User: The surface to be covered is a stretch of beta strands, with a helix and loops beside it, on a GCN5-related N-acetyltransferase from Geomicrobium.

The target sequence is: MVIRKAKVEDARGIAHVHVQSWKTTYWGIVPQTYLDELDETTRTEHWVKIITEVNNTKVATNEEGKIVGFVHYGRSERYAADGQVYALYLLESYQRRGIGAQLLEAAKTEFQRQGWHTYAVEALVDNPSMAFYRNNHPVHYLLSSFTIHGKVLREWVMTFNV

The starting design, an 84-residue minibinder, is: MLEELLELMRRFAEYVRAGDEAKVKEVTAEIEAFLDKNENYIAIVGPDEDREPSDEEFEKLYGKAALEALEKGFKIVYIPLPEN

This is the structural model for those sequences.
């Protein structure tokens, strides 16, 4: 398993992981009408722009070069934290192999290189991987809410030391 | 009302410190149920000590959505996360 900086050519693979991971992770949590509307072509276009503008994305690749996971991070724009992990996703069949921890460590290494001391993560309260984040010992929790396709969903905004 | 939320948030902080994921999940559901019925409260668990932040500090710490709710008269319940 290789962790490396994303390239623009990875955008399709990242979009695939993003869409598929949402559909598996949030099944029964996020409205199915929203999940059914997720489109890999649109997501690929978004990832091309993201990687081109500011390349704060790392990918996990298997032995065949397939993208099986990614982390997207950067400066926190909304919270009193230096950095933020905006997305951390793996294909379901690649979970529980330590890859998520490796992707998170890659983001934290970049935060350290920037001289940043804290970072934020948003995670739905019903996220099945919440224990992964709690095991990193957040120092702050803020309960936030939003509406998606008519359903109120709640998130923990967690702040961590790097 | 306020005392009920405060107790739930204290339990949340205690269970997080203890690493008791089952109880954390359970009390989170209780907090959500409370907020569903009492929409004029905002729940925060944060660092030990310190005064409540100014509106400027609050927005920086907790985001515009929380500040907008505060401006509409929502009450903040702030509980420090216990040290290990």

What kind of evidence is there for judging its mutants?

Reply: Each complex is a computed model, so both the structures and the binding outcomes are predictions rather than measurements. Every mutant is built on the running best and compared with it. At first that is the starting design, which the predictions cannot place reliably on the target.

User: What comes of changing the binder's A to Q at position 43, E to K at 59 and L to D at 61?

Reply: The mutant ranks about the same. Position 43 is in the first strand and the others are in the third helix. Neither version has a dependable pose, so there are no contacts to compare, and the starting design stays.

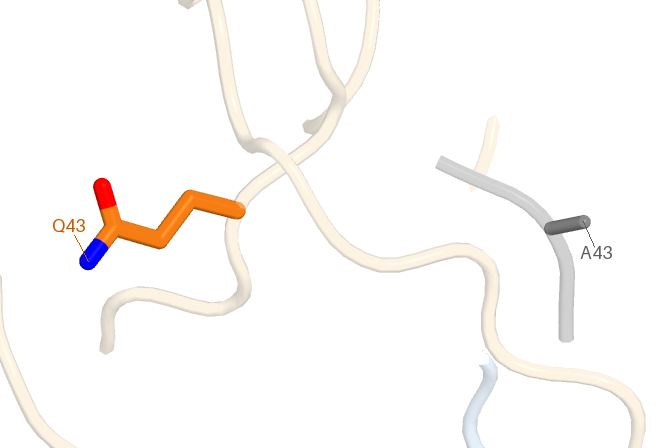
A to Q at position 43, with the old binder laid onto the new pose and no target residue near enough to draw; close-ups show old side chains in gray, new ones in orange and any target residues in blue. The close-ups each come from a single predicted structure, whose polar contacts are dashed; the discussion ignores those that don't recur across predictions.

User: And V to D at position 45?

Reply: The ranking is essentially unchanged. This puts a charge in place of a hydrophobic side chain in the first strand, but the binder's placement remains uncertain, so it says little about what the position needs. The substitution is not kept.

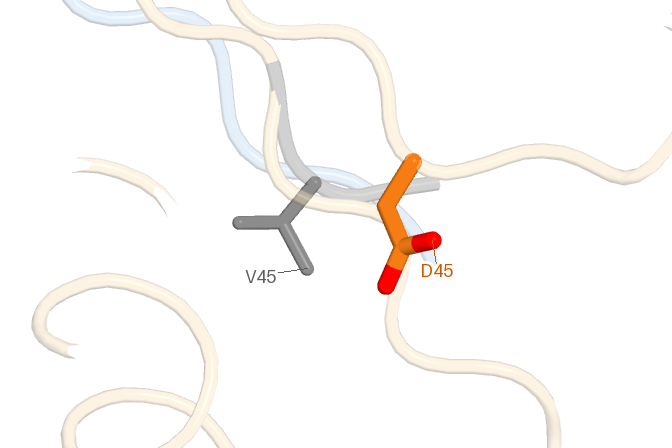
V to D at position 45, with the old binder laid onto the new pose and no target residue within drawing range.

User: What about Y to H at position 62?

Reply: It ranks far better and becomes the running best. The binder now has a credible pose, in which H62, in the third helix, lies against the target's H140 and hydrogen bonds to it. Histidine's compact, polar ring probably allows both interactions in a space that suits the longer tyrosine less well.

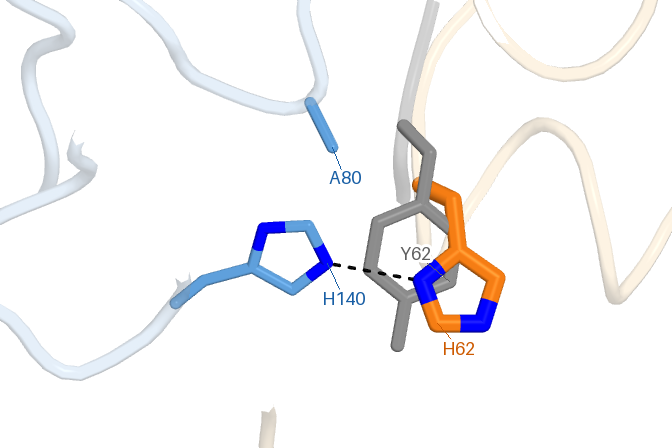
Y to H at position 62 beside target A80 and H140, with the old binder laid onto the new pose.

User: How does a mutant fare with E to W at position 21, I to F at 44 and G to Y at 63?

Reply: It ranks far worse, has no reliable pose and is dropped. In the running best, E21 in the second helix touches the target's A131 and forms a salt bridge with R134. The binder's I44, in the first strand, rests on target H140 and L142, while its loop residue G63 grazes target R78, Y79 and A80. Losing the charge pair or crowding the interface with aromatic rings could be responsible, but no single substitution can be blamed.

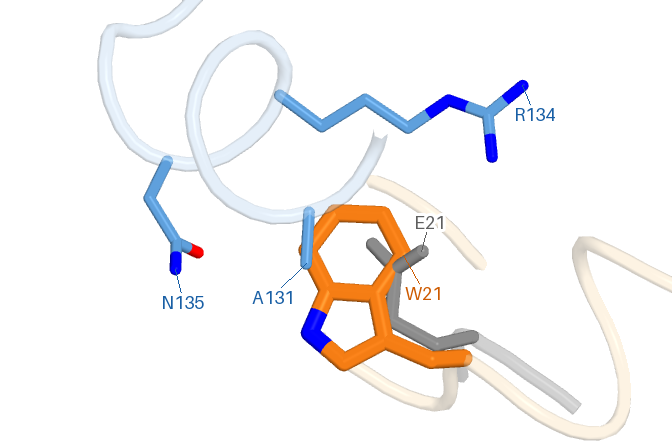
E to W at position 21, with target A131, R134 and N135.

User: What does K to R at position 64 do?

Reply: The mutant ranks worse, so lysine stays. In the fourth helix, either residue packs against the target's R78 and shares a backbone hydrogen bond with it. The charge is also preserved, and the contacts don't explain the decline.

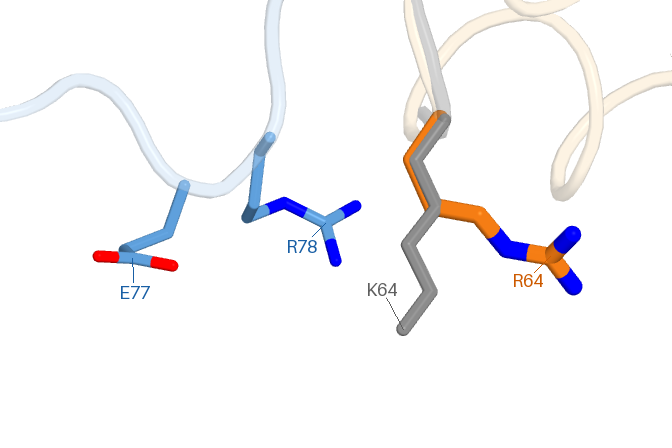
K to R at position 64, with target E77 and R78.

User: And L to S at position 81?

Reply: That ranks far worse and is discarded. L81, in a loop near the binder's end, sits against the target's V139, and with serine the pose becomes uncertain altogether. A small polar side chain presumably cannot replace that hydrophobic contact.

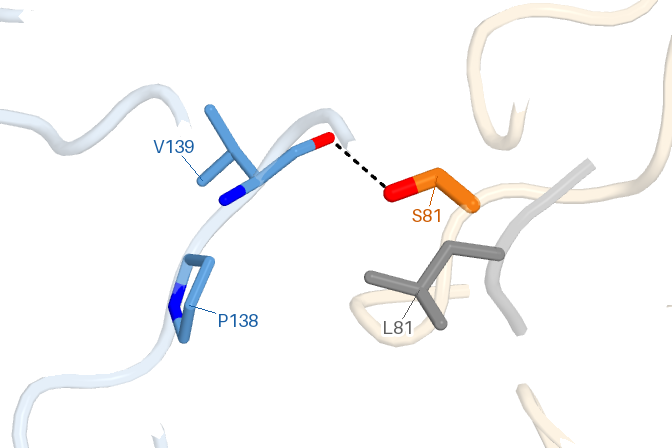
L to S at position 81, with target P138 and V139.

User: What happens with I to V at position 79 of the binder?

Reply: This one ranks better and is carried forward. Neither side chain, in the second strand, keeps steady contact with the target. Elsewhere, the binder's E32 gains a salt bridge with target R154, so the smaller residue may act indirectly by adjusting how the binder settles.

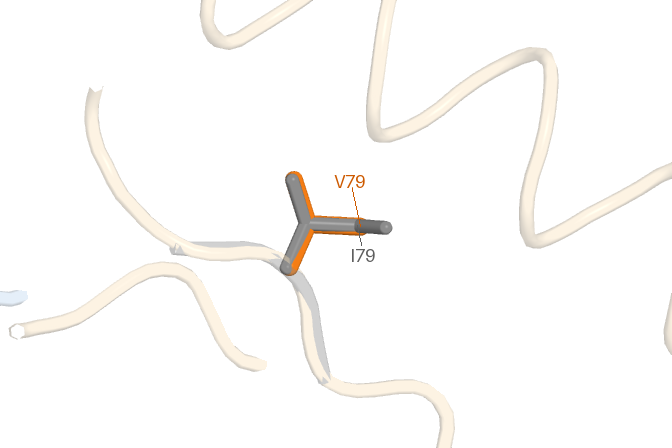
I to V at binder position 79, with no target residue close enough to show.

User: Suppose H goes to Q at position 62, K to P at 64 and L to F at 81?

Reply: The combination ranks far worse, and none of it is kept. Q62 makes a backbone hydrogen bond with the target's A80 in place of histidine's interactions with H140. P64 touches target R78 and Y79 but loses the backbone bond to R78, as fits a residue with no amide hydrogen. F81 keeps target V139 and reaches Y141.

The binder's P47 also picks up target H140, while its I44, V45 and A66 lose their packing on H140, Y141 and L142, respectively. The lost hydrogen bonds are plausible causes, though the substitutions cannot be separated.

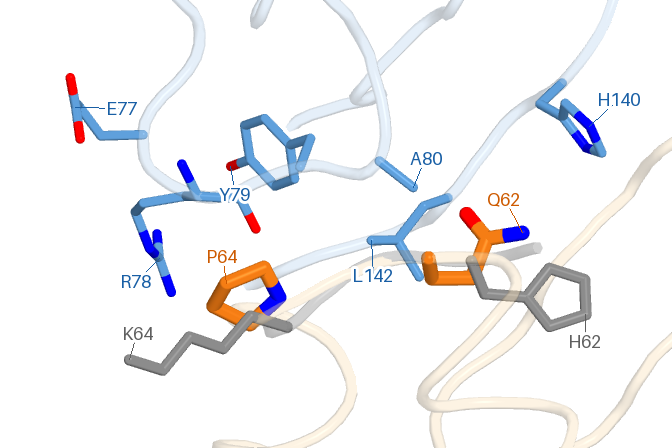
H to Q at position 62 and K to P at 64, with target E77, R78, Y79, A80, H140 and L142.

User: How about I to L at position 42?

Reply: Leucine ranks better, giving a new running best. In the first strand, I42 only brushes the target's L142 and L143, whereas L42 packs properly against L142, although the binder's A66 loses its contact with that residue. Leucine branches farther from the backbone, which may bring its hydrophobic tip into a better position.

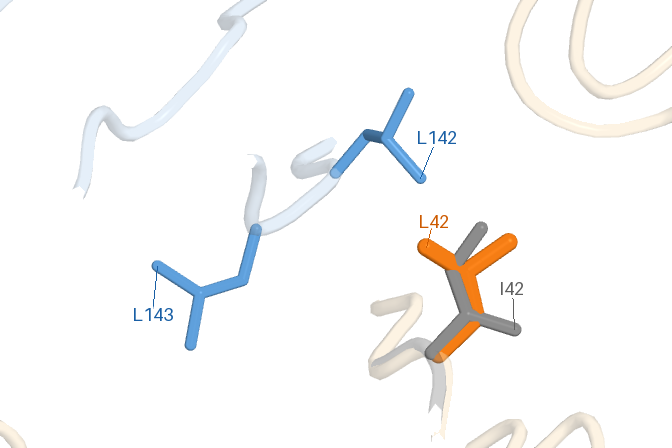
I to L at position 42, with target L142 and L143.

User: And R to E at position 51?

Reply: It ranks about level with the running best, so arginine remains. This loop position has no lasting contact with the target in either form, which probably explains why reversing its charge matters so little.

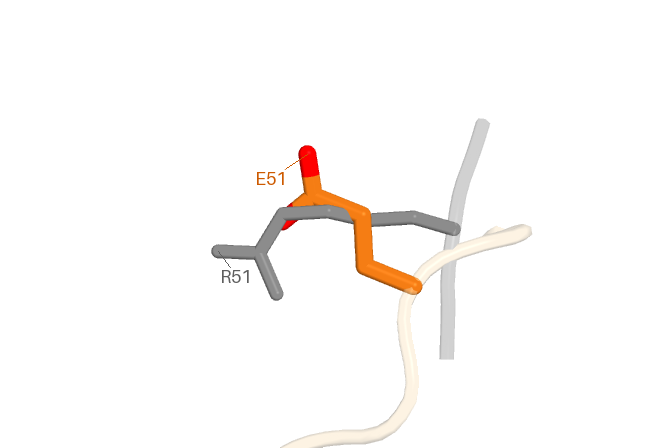
R to E at position 51, with no target residue near enough to appear.

User: What follows from L to E at position 2, N to G at 40 and Y to F at 78, all in the binder?

Reply: Together they rank better, and all are carried forward. They lie in the first helix, a loop and the second strand, respectively, and none consistently touches the target before or after. An effect on the binder's own fold is possible, but the contacts offer no explanation and the credit cannot be divided.

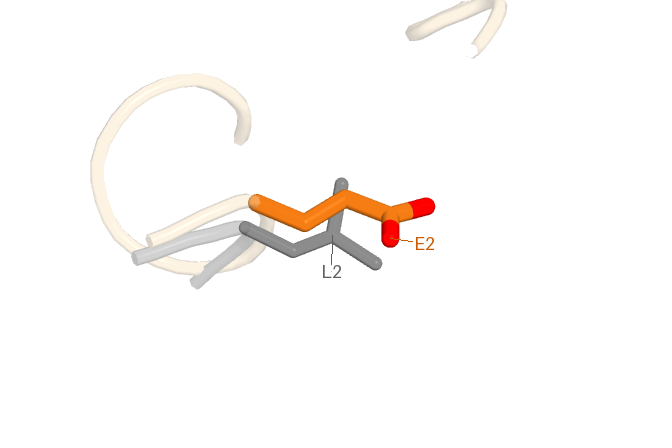
L to E at position 2, with no target residue in drawing range.

User: What about K to H at position 64?

Reply: The mutant ranks far worse and is set aside. Histidine retains both the backbone hydrogen bond and the packing with the target's R78, just as arginine does. Lysine's slim, flexible chain may fit here more easily than either, but the contacts don't show why.

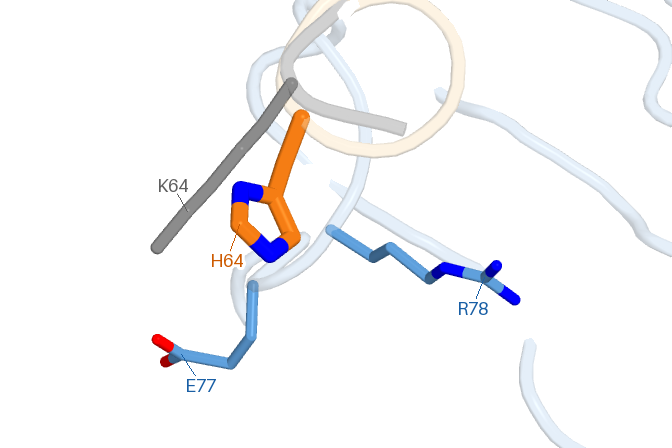
K to H at position 64, with target E77 and R78.

User: And E to P at position 68?

Reply: Proline ranks worse, so glutamate is retained. E68, in the fourth helix, forms a salt bridge with the target's R78, while P68 makes no stable contact. The missing charge pair is a likely cause, and proline may also disturb the helix.

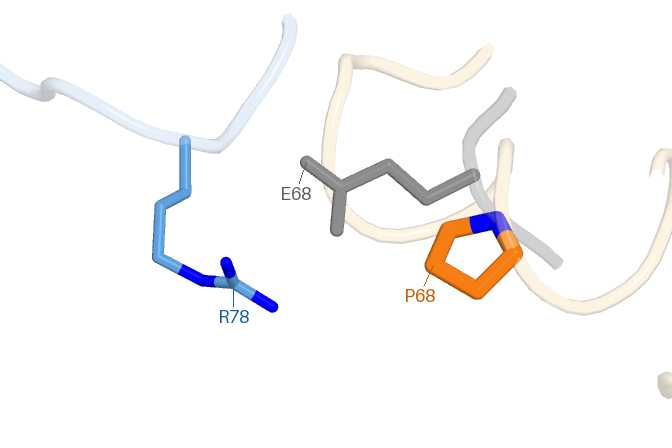
E to P at position 68, with target R78.

User: What is the effect of F to T at position 12?

Reply: It ranks far worse and is not adopted. From the first helix, F12 packs against the target's aromatic Y141 and W156, and threonine holds on to neither. The pose shifts, costing the binder E21's salt bridge and V24's packing with target R134, as well as L42's contact with target L142. That suggests the large ring helps seat the whole binder.

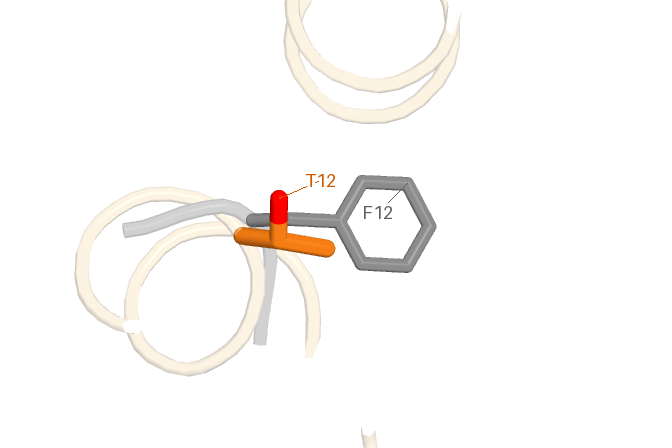
F to T at position 12, with the old binder laid onto the new pose and no target residue close enough to draw.

User: What if H becomes F at position 62?

Reply: The result ranks far worse, and histidine stays. Phenylalanine still lies against the target's H140, but its side chain cannot make the hydrogen bond. The binder's I44 also loses H140, K64 stops packing on target R78, and A65 loses its backbone bond to R78. Since tyrosine also fares poorly, the position seems to need histidine's particular size and polarity rather than just a ring.

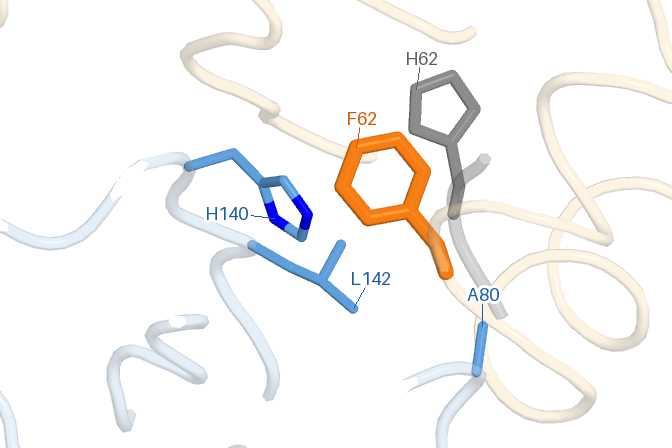
H to F at position 62, with target A80, H140 and L142.

User: And E to W at position 32?

Reply: Tryptophan ranks far worse and is left out. E32, in the second helix, packs on the target's R154 and forms a salt bridge with it, despite lying near the similarly charged D126. W32 spreads over target V125, L143, S144, S145 and R154, but has no charge to pair. The binder's L35 loses target R154, while L81 gains target Y141. The broader contact apparently cannot make up for the salt bridge and the disturbed packing.

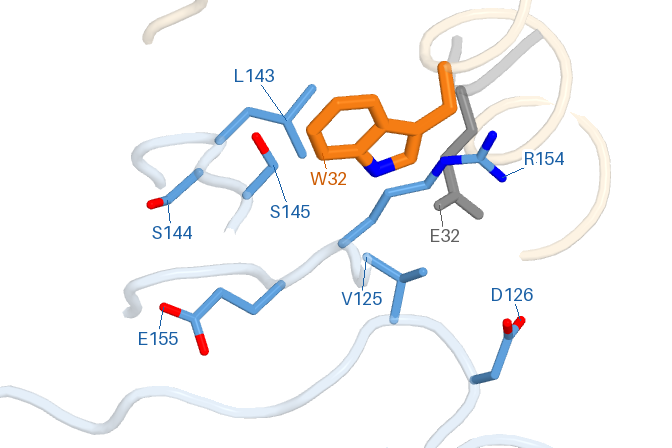
E to W at position 32, with target V125, D126, L143, S144, S145, R154 and E155.

User: How does V to Y at position 45 turn out?

Reply: It ranks worse, so valine is kept. Both residues pack on the target's Y141 and share a backbone hydrogen bond with it, and tyrosine also reaches W156. However, the binder's V16 loses target Y141, T28 loses W156, and E32 loses its salt bridge with R154, although L81 gains Y141. The larger ring seems to displace neighbors that already cover this patch.

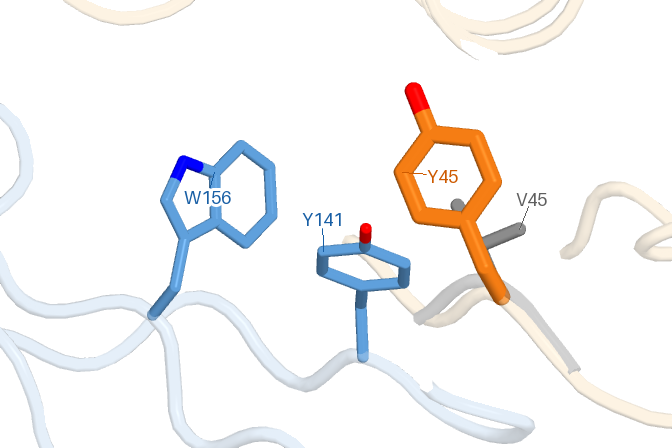
V to Y at position 45, with target Y141 and W156.

User: Which design comes out on top overall?

Reply: It is the one carrying L to E at position 2, N to G at 40, I to L at 42, Y to H at 62, Y to F at 78 and I to V at 79. It ranks far better than the start and has a confidently predicted interface.

Its sequence is: MEEELLELMRRFAEYVRAGDEAKVKEVTAEIEAFLDKNEGYLAIVGPDEDREPSDEEFEKLHGKAALEALEKGFKIVFVPLPEN

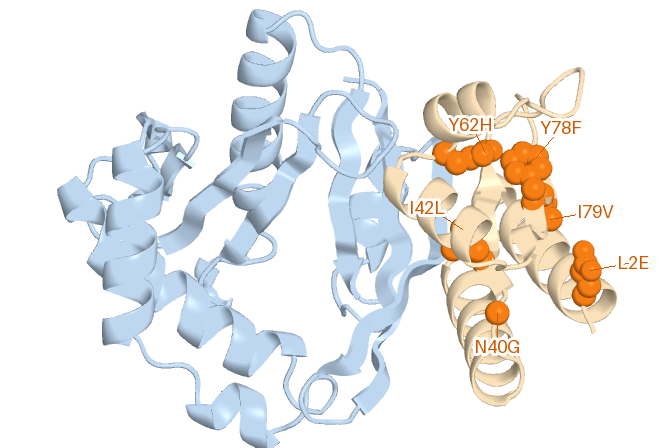
The whole final complex, with the target in pale blue, the binder in pale orange and the side chains that differ from the start as orange spheres.

User: So what does this target want from a binder?

Reply: The predictions favor a binder strand that pairs with the target's, with A43 and V45 making backbone hydrogen bonds to target L143 and Y141. Beside it, they favor histidine at binder position 62 for target H140. Well-fitted hydrophobic residues surround this pairing: the binder's F12 on target Y141 and W156, its compact V45 on Y141, L42 and I44 on L142, and L81 on V139.

Acidic binder residues meet the target's arginines, with E21 at R134, E32 and D36 at R154, and E68 at R78, though only positions 32 and 68 are tested alone. The backbone at binder positions 64 and 65 also bonds to target R78, and lysine is preferred at 64.

The predictions disfavor small polar residues at binder positions 12 and 81, tyrosine or phenylalanine at 62, arginine or histidine at 64, and proline at 68. They also argue against bulky aromatics at 32 and 45, where touching more of the target comes at the expense of existing packing and a salt bridge.